User: What surface does the binder cover on this target, a bacterial EthD domain-containing protein?
Target: MIKRVSFLRRKEGMDREAFLAHWTGPHAAIVRQLPGLRGLRFGRVQSWTPEEAAWDGVGEVWFDSIEAAHEAFATEPYLAMLIADRKLFIGEAQSCFVEEQTVVPPPDGR
Starting minibinder: NKKKKKKEKRIKQLLEMLKFAEEMIKIASKYRKKVKKKLKKAKKKGASPKTIDYLEAELFMLDIMLAFFKEMRARVLEELKRQ

Predicted structure:
């Protein structure tokens, strides 16, 4: 099991609530249909250290492997949809893959 | 002037949302046709139940996305009429 973590900044001039609405609505409607998707979580950033480097959101997506994730995101129609989708709301994005090790279980099913 | 400029910005945003929803519907419809053709051919060939189930799941997922974006289009069109 692998997790893809994405850090997102809204495009310049976009209202933060409009960004969050699109991210959790239309964008999520595409992403939740990706083949091999095992989990999807959105985090609304509340603070950042240092503040000047702040992102608007942190997305988490689980797949069986990095290869499964790459194949899913390259699968049509999702690839074409996500290319058009990001133009509406994303100003900058960075991502990485992490292998998780639970040291203390999170509350409420995570 | 401030009221007029605010209304113009809102209309522009709604038009961008409409264009996006229509693009998503167009893409999903195109791929739904492709999957439907694949499914028809797979049934004709006597493909495995696993292959048939996979293609039917793809079709179902495309129908879910179509429903979502058609609803988005309807809401945006209704909001545009109120402007």
């Amino acid at each position: 099991m692998i997790k893809r973590v994405s850090f997102l900044r809204r495009k310049e001039g976009m209202d933060r609530e409009a960004f969050l609405a699109h991210w959790t609505g239309p964008h999520a409607a595409i992403v939740r249909q990706l083949p091999g998707l095992r989990g999807l979580r959105f985090g609304r950033v509340q603070s950042w250290t240092p503040e000047e480097a702040a992102w608007d959101g942190v997305g988490e997506v689980w797949f069986d492997s990095i290869e499964a994730a790459h194949e899913a995101f390259a699968t049509e129609p999702y690839l074409a949809m996500l290319i058009a989708d990001r133009k509406l709301f994303i100003g900058e994005a960075q991502s990485c893959f992490v292998e998780e090790q639970t040291v203390v279980p999170p509350p409420d099913g995570r | 002037n401030k009221k007029k400029k605010k209304k113009e910005k809102r209309i522009k945003q709604l038009l961008e949302m409409l264009k996006f929803a229509e693009e998503m519907i167009k893409i999903a419809s195109k791929y739904r046709k492709k999957v439907k053709k694949k499914l028809k051919k797979a049934k004709k060939k006597g493909a495995s139940p696993k292959t048939i189930d996979y293609l039917e799941a793809e079709l179902f997922m495309l129908d879910i996305m179509l429903a979502f974006f058609k609803e988005m289009r309807a809401r945006v069109l209704e909001e545009l009429k109120r402007q």

Expert: Its two helices cover a largely nonpolar patch, formed by the target's helical stretch from His22 to Gln33 and another from Pro77 to Leu88. Structures and outcomes here all come from computation, not measurement. Every change is to the binder, and each step is compared with the baseline, the best design so far.

User: In the first helix, Ile27 rests on target Ala80 and Met81, and Tyr31 on target Glu76 and Pro77. Does p.Ile27Phe + p.Tyr31Trp push predicted affinity up or down?

Expert: Down, sharply. No reliable binding arrangement emerges. The larger rings may crowd the target, but neither can be blamed individually.

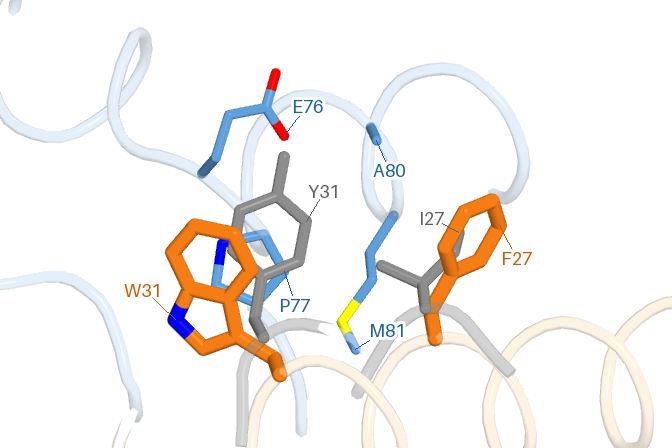
The p.Ile27Phe + p.Tyr31Trp sites by target Glu76, Pro77, Ala80 and Met81, with old side chains gray, new ones orange and target residues blue. Here and below, any dashes link polar atoms that lie close in one sampled model; the description keeps to bonds found in a majority of the models.

User: Would the predictions prefer p.Tyr31Met + p.Met61Phe to the baseline? Met61, in the second helix, touches target Gln33.

Expert: No, the baseline is far ahead, and the variant's placement is uncertain. Losing a ring beside target Pro77 or adding one beside polar Gln33 could be responsible.

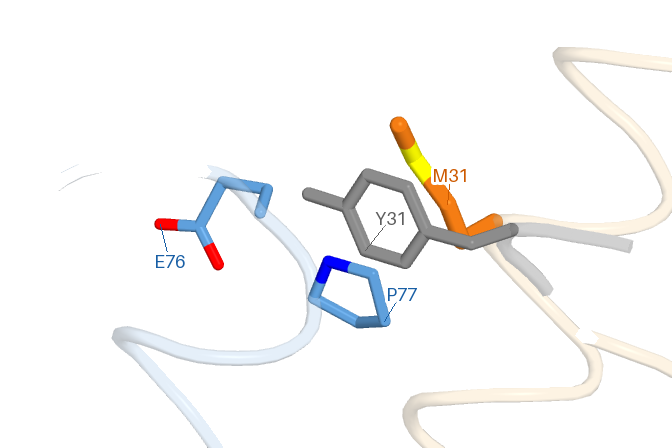
The p.Tyr31Met site beside target Glu76 and Pro77.

User: Phe69 lies against target Pro26 and Ile30. What is your estimate for p.Phe69Leu: does it strengthen, weaken or preserve binding?

Expert: It greatly weakens it, by this estimate, leaving no convincing complex. Leucine is also nonpolar, so the ring's size or flat shape probably matters.

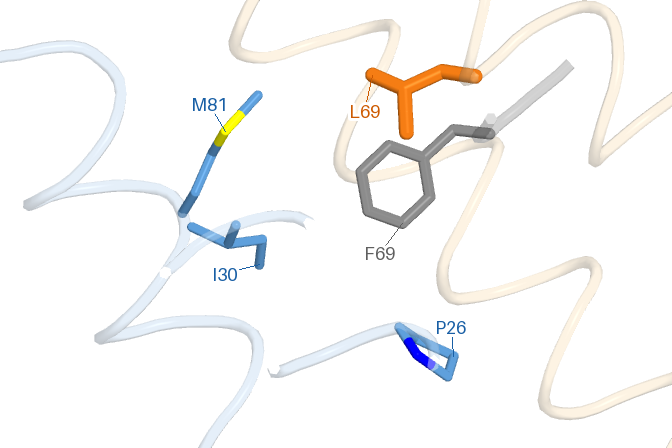
The p.Phe69Leu site with target Pro26, Ile30 and Met81.

User: Phe20 meets target His22, Asp85 and Leu88, while Glu23 grazes target Ala84. True or false: p.Phe20Ala + p.Glu23Gln boosts predicted affinity.

Expert: False; it falls steeply, and the binder finds no dependable position. I suspect the lost ring, though the changes are not separated here.

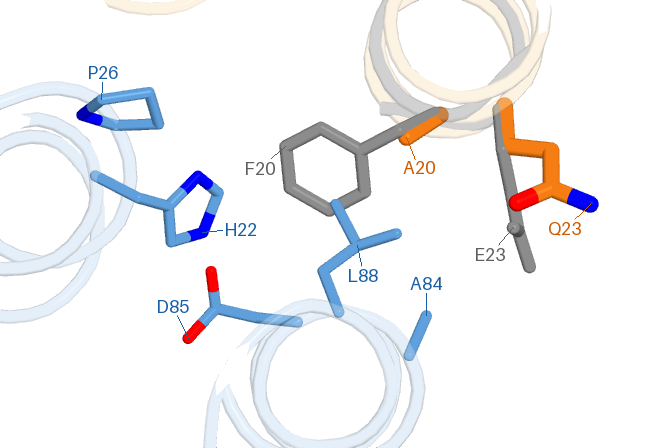
The p.Phe20Ala + p.Glu23Gln variant laid onto the earlier pose, near target His22, Ala84, Asp85 and Leu88.

User: Ala28 just brushes target Met81. With p.Ala28Thr, would you expect a stronger or weaker binder?

Expert: Weaker, as modelled. Threonine presses on Met81, but Phe68 loses target Gly25 and Phe69 loses target Pro26. Its branched side chain may nudge the binder out of register.

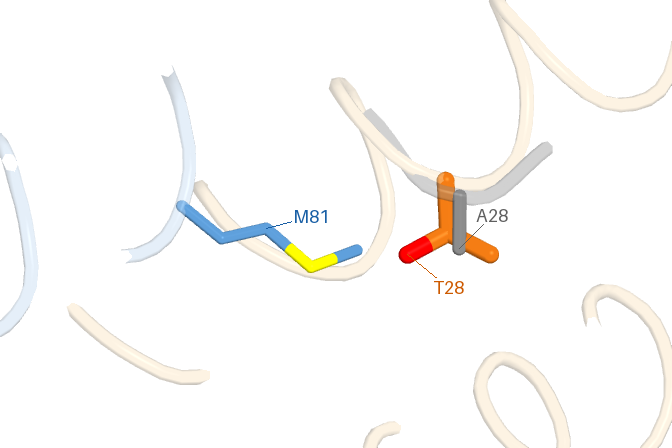
The p.Ala28Thr site beside target Met81.

User: Ile64 skims target Gln33, and Phe69 still covers target Pro26 and Ile30. Which way does p.Ile64Val + p.Phe69Leu move computed affinity?

Expert: Far down, with no trustworthy docking. Leucine at 69 does this alone, so we learn little about the valine.

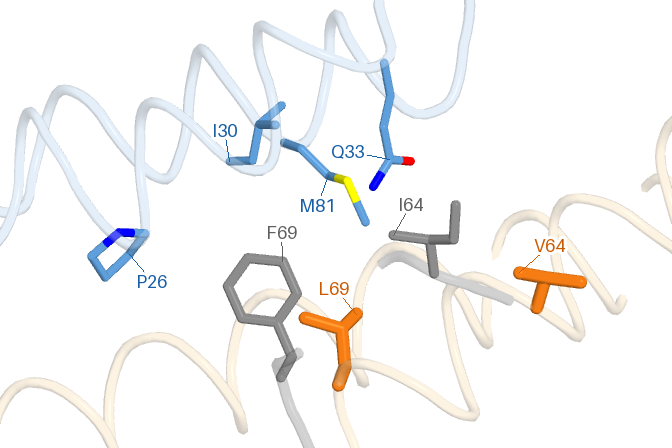
The p.Ile64Val + p.Phe69Leu sites with target Pro26, Ile30, Gln33 and Met81.

User: Is p.Phe20Trp, replacing the ring against target His22, Asp85 and Leu88, favored over the baseline?

Expert: No, the baseline is predicted to bind better. Tryptophan keeps those partners, reaches target Pro26 and hydrogen-bonds to Asp85. Yet Phe68 slips off target Gly25 and Phe69 off Pro26, so the bulk may disturb the second helix's seating.

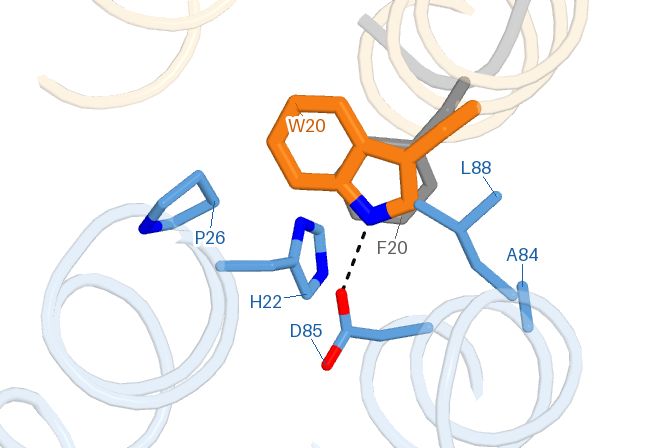
The p.Phe20Trp site among target His22, Pro26, Asp85 and Leu88.

User: Met61 touches target Gln33, and Met65 spans target Gln33, Tyr78 and Met81. How would you estimate the effect of p.Met61Gln + p.Met65Phe on binding?

Expert: Strengthened, by this estimate, and the pair enters the baseline. Phe65 keeps methionine's partners and adds target Ile30 and Pro77, while Gln61 lightly touches target Gln33 and Tyr78. A ring plausibly fills the space between the target's helices better, although the credit belongs to the pair.

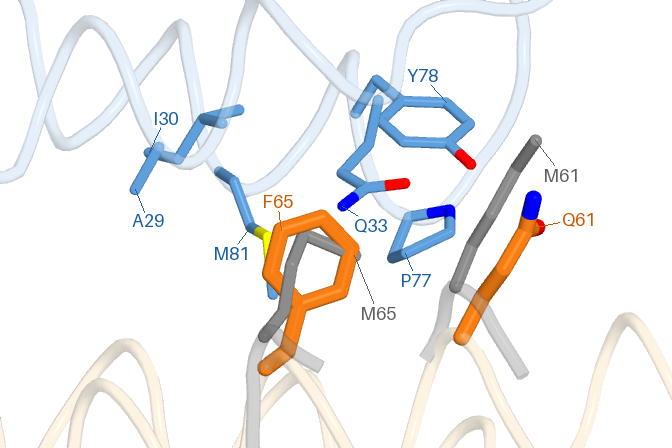
The p.Met61Gln + p.Met65Phe sites with target Ile30, Gln33, Pro77, Tyr78 and Met81.

User: Met24 leans on target Met81. True or false: p.Met24Leu raises modelled affinity.

Expert: False; it drops heavily, and no clear binding mode remains. Branched leucine may not fit where slender, flexible methionine does.

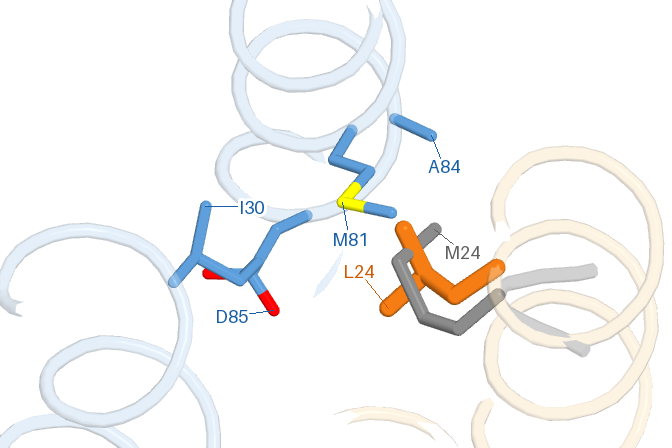
The p.Met24Leu site near target Ile30, Met81, Ala84 and Asp85.

User: Phe20 now touches target Pro26 as well as His22, Asp85 and Leu88. Is p.Phe20Ala alone predicted to give a stronger or weaker binder?

Expert: Much weaker, without a credible complex. Removing the ring is thus enough by itself, presumably because a methyl group leaves this patch uncovered.

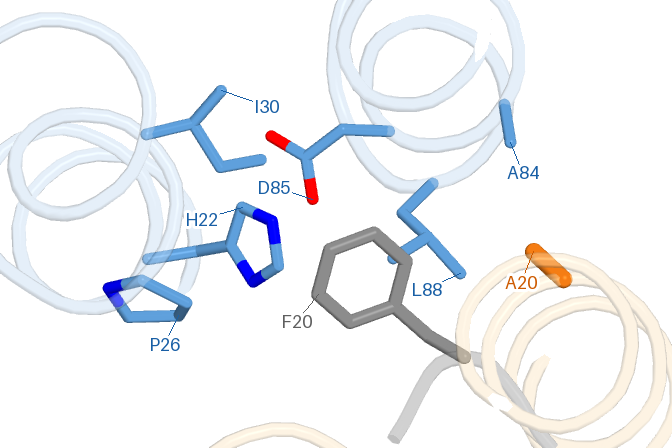
The p.Phe20Ala site facing target His22, Pro26, Asp85 and Leu88.

User: Phe68 sits on target Pro26 and Ala29. Does p.Phe68Ile send predicted affinity up or down?

Expert: Up, and it is carried forward. Ile68 touches target Gln33 instead. Phe20 and Met24 gain target Ile30, which Phe65 and Phe69 give up, and Tyr31 gains target Ala80. The smaller side chain may let the first helix settle closer.

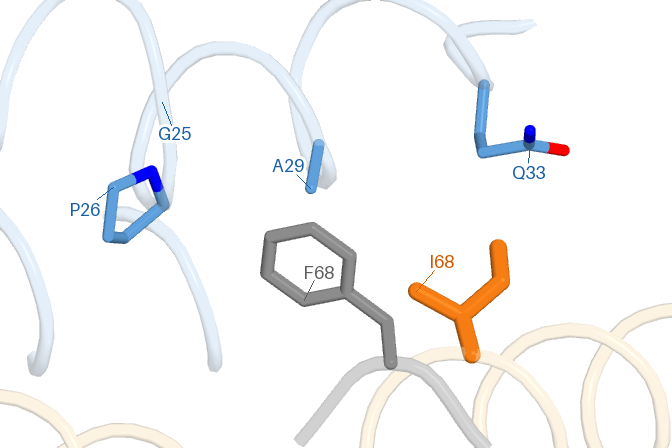
The p.Phe68Ile site near target Gly25, Pro26, Ala29 and Gln33.

User: Thr51 and Arg73, both in the second helix, make no lasting target contact. Would p.Thr51Lys + p.Arg73Lys be preferred in the predictions?

Expert: No; the two are about level, so the baseline stays. Neither lysine engages the target, which probably explains it, although Ile68 loses target Gln33.

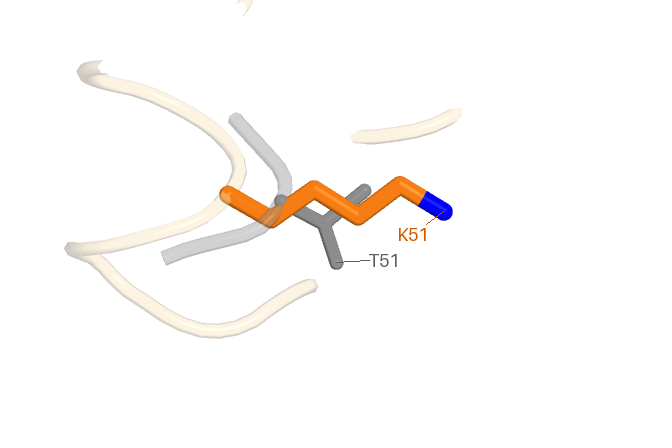
The p.Thr51Lys site, with no target residue close enough to draw.

User: Glu58 has no steady target partner, and Met72 only grazes target Pro26 and Ala29. Do you estimate that p.Glu58Ala + p.Met72Phe strengthens, weakens or preserves binding?

Expert: It weakens it badly, by this estimate, and the docking becomes uncertain. Such sparse starting contacts do not explain why.

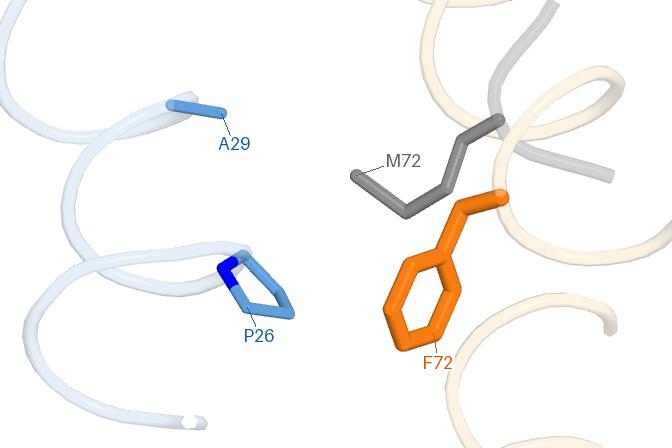
The p.Met72Phe site beside target Pro26 and Ala29.

User: Met24 contacts target Ile30 and Met81, and Ile27 target Ala80 and Met81. True or false: p.Met24Arg + p.Ile27Glu improves computed affinity.

Expert: False; it plunges, with no reliable placement. Burying charges against nonpolar Met81 would cost them their surrounding water, a likely penalty.

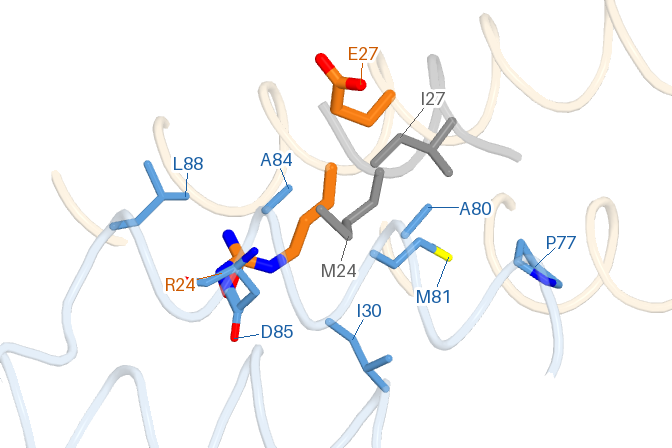
The p.Met24Arg + p.Ile27Glu sites near target Ile30, Ala80, Met81 and Asp85.

User: Met17 brushes target Pro26, and Phe65 nestles among target Gln33, Pro77, Tyr78 and Met81. Do you expect stronger or weaker binding from p.Met17Lys + p.Phe65His?

Expert: Far weaker, in the prediction, and no settled complex appears. Histidine may be too polar for this mostly greasy site, though the lysine could contribute.

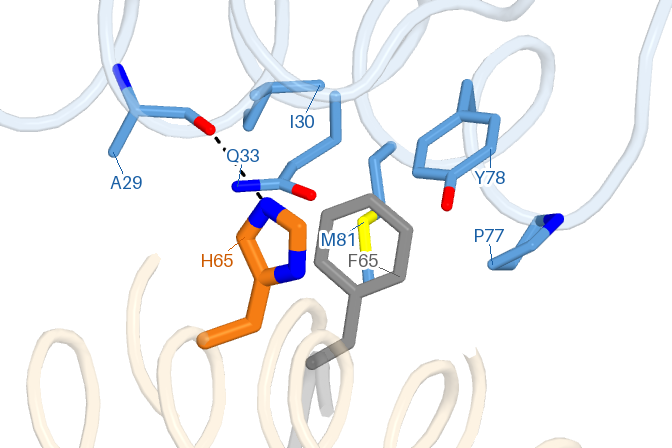
The p.Phe65His site among target Gln33, Pro77, Tyr78 and Met81.

User: With Met24 on target Ile30 and Met81, and Met72 near target Pro26 and Ala29, where does p.Met24Arg + p.Met72Phe take predicted affinity?

Expert: Well down, again without a believable arrangement. Both changes appear in earlier losing pairs, but neither is tested alone, so either could be responsible.

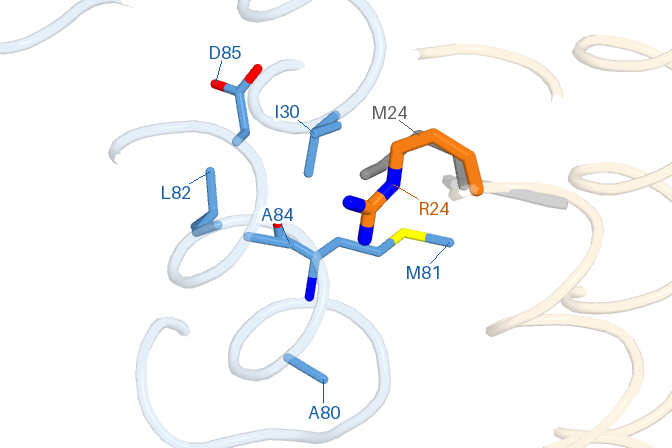
The p.Met24Arg site laid onto the earlier pose, near target Ile30, Met81, Ala84 and Asp85.

User: Ile27 covers target Ala80 and Met81, while Lys40, further along the first helix, has no regular partner. Would the predictions favor p.Ile27Ala + p.Lys40Ala?

Expert: No, they favor the baseline by a wide margin. Neither alanine holds a target contact, and the binder shifts: Phe20 leaves target His22 and Pro26, and Met24 leaves target Ile30. Ile27 may act as a brace.

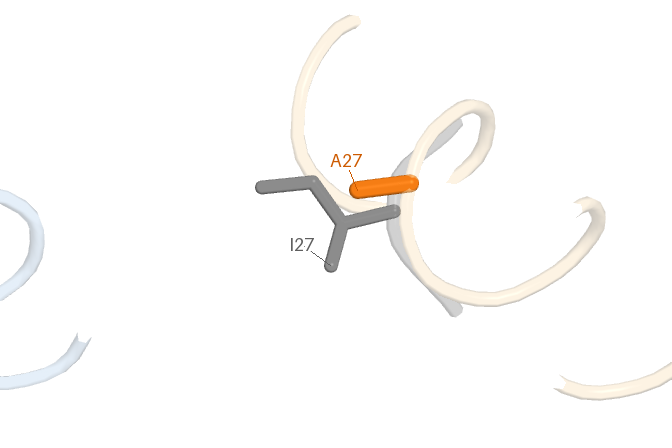
The p.Ile27Ala site, with the old binder laid onto the new pose and no target residue close enough to draw.

User: Phe65 meets target Gln33, Pro77, Tyr78 and Met81, and Phe69 now meets target Ala29 and Met81. What is your estimate for binding with p.Phe65Ile + p.Phe69Trp?

Expert: Severely weakened, by this estimate, with no dependable fit. Isoleucine might underfill one site, or tryptophan overfill the other.

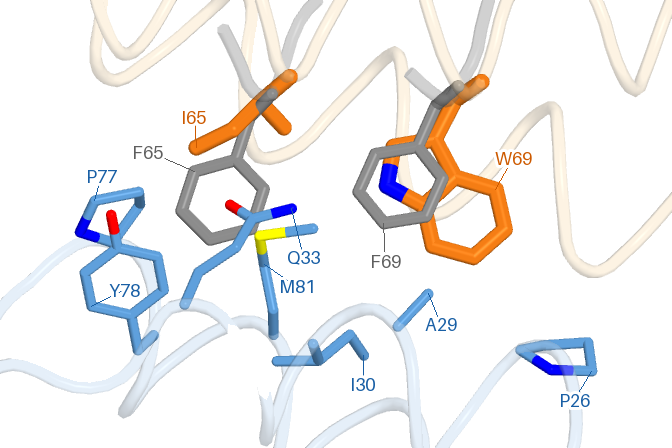
The p.Phe65Ile + p.Phe69Trp sites with target Ala29, Gln33, Pro77, Tyr78 and Met81.

User: Phe20 touches target His22, Pro26, Ile30, Asp85 and Leu88, and Tyr31 touches target Glu76, Pro77 and Ala80. True or false: p.Phe20His + p.Tyr31Phe boosts predicted affinity.

Expert: True, it rises, and both join the baseline. His20 hydrogen-bonds to target Asp85 and still rests on Leu88, while Phe31 keeps tyrosine's partners. Glu16 gains a salt bridge to target Lys11. Histidine may supply the bond seen with tryptophan without its bulk, though neither change is isolated.

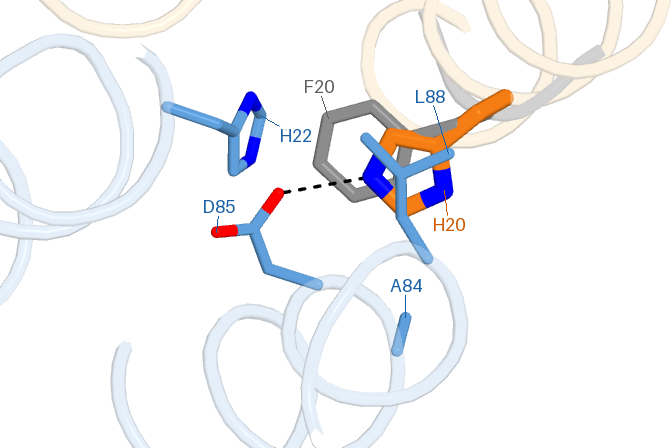
The p.Phe20His site, with the old binder laid onto the new pose, near target His22, Ala84, Asp85 and Leu88.

User: Which design comes out best overall?

Expert: The one carrying p.Phe20His + p.Tyr31Phe + p.Met61Gln + p.Met65Phe + p.Phe68Ile. It is predicted to bind far better than the start, with a confidently modelled interface.
Final sequence: NKKKKKKEKRIKQLLEMLKHAEEMIKIASKFRKKVKKKLKKAKKKGASPKTIDYLEAELFQLDIFLAIFKEMRARVLEELKRQ

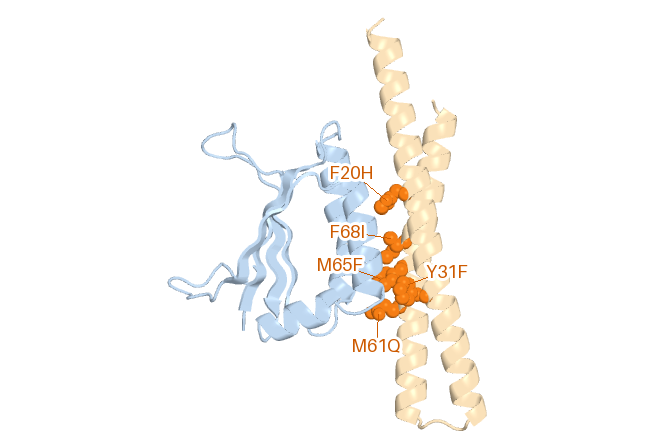
The final complex, with the target pale blue, the binder pale orange and side chains that differ from the start as orange spheres.

User: So what does this target want from a binder?

Expert: The predictions favor a closely fitted nonpolar core around target Met81 and Ile30. That means flexible methionine at binder position 24, isoleucine at 27, small alanine at 28, and phenylalanine at 65 and 69. Phe31 and Leu62 cover target Pro77, while isoleucine is preferred to phenylalanine at 68, beside target Pro26 and Ala29.

Polar partners line the rim. A modest ring at 20, histidine in the best design, bonds to target Asp85. Gln61 hydrogen-bonds to target Gln33 and Tyr78, Glu16 pairs with target Lys11, and Gln13 bonds to the backbone of target Gly13.

The predictions argue against alanine or tryptophan at 20, leucine at 24 or 69, and threonine at 28. From paired changes only, they also discourage charges at 24 and 27, resizing 27, histidine or isoleucine at 65, and phenylalanine at 72.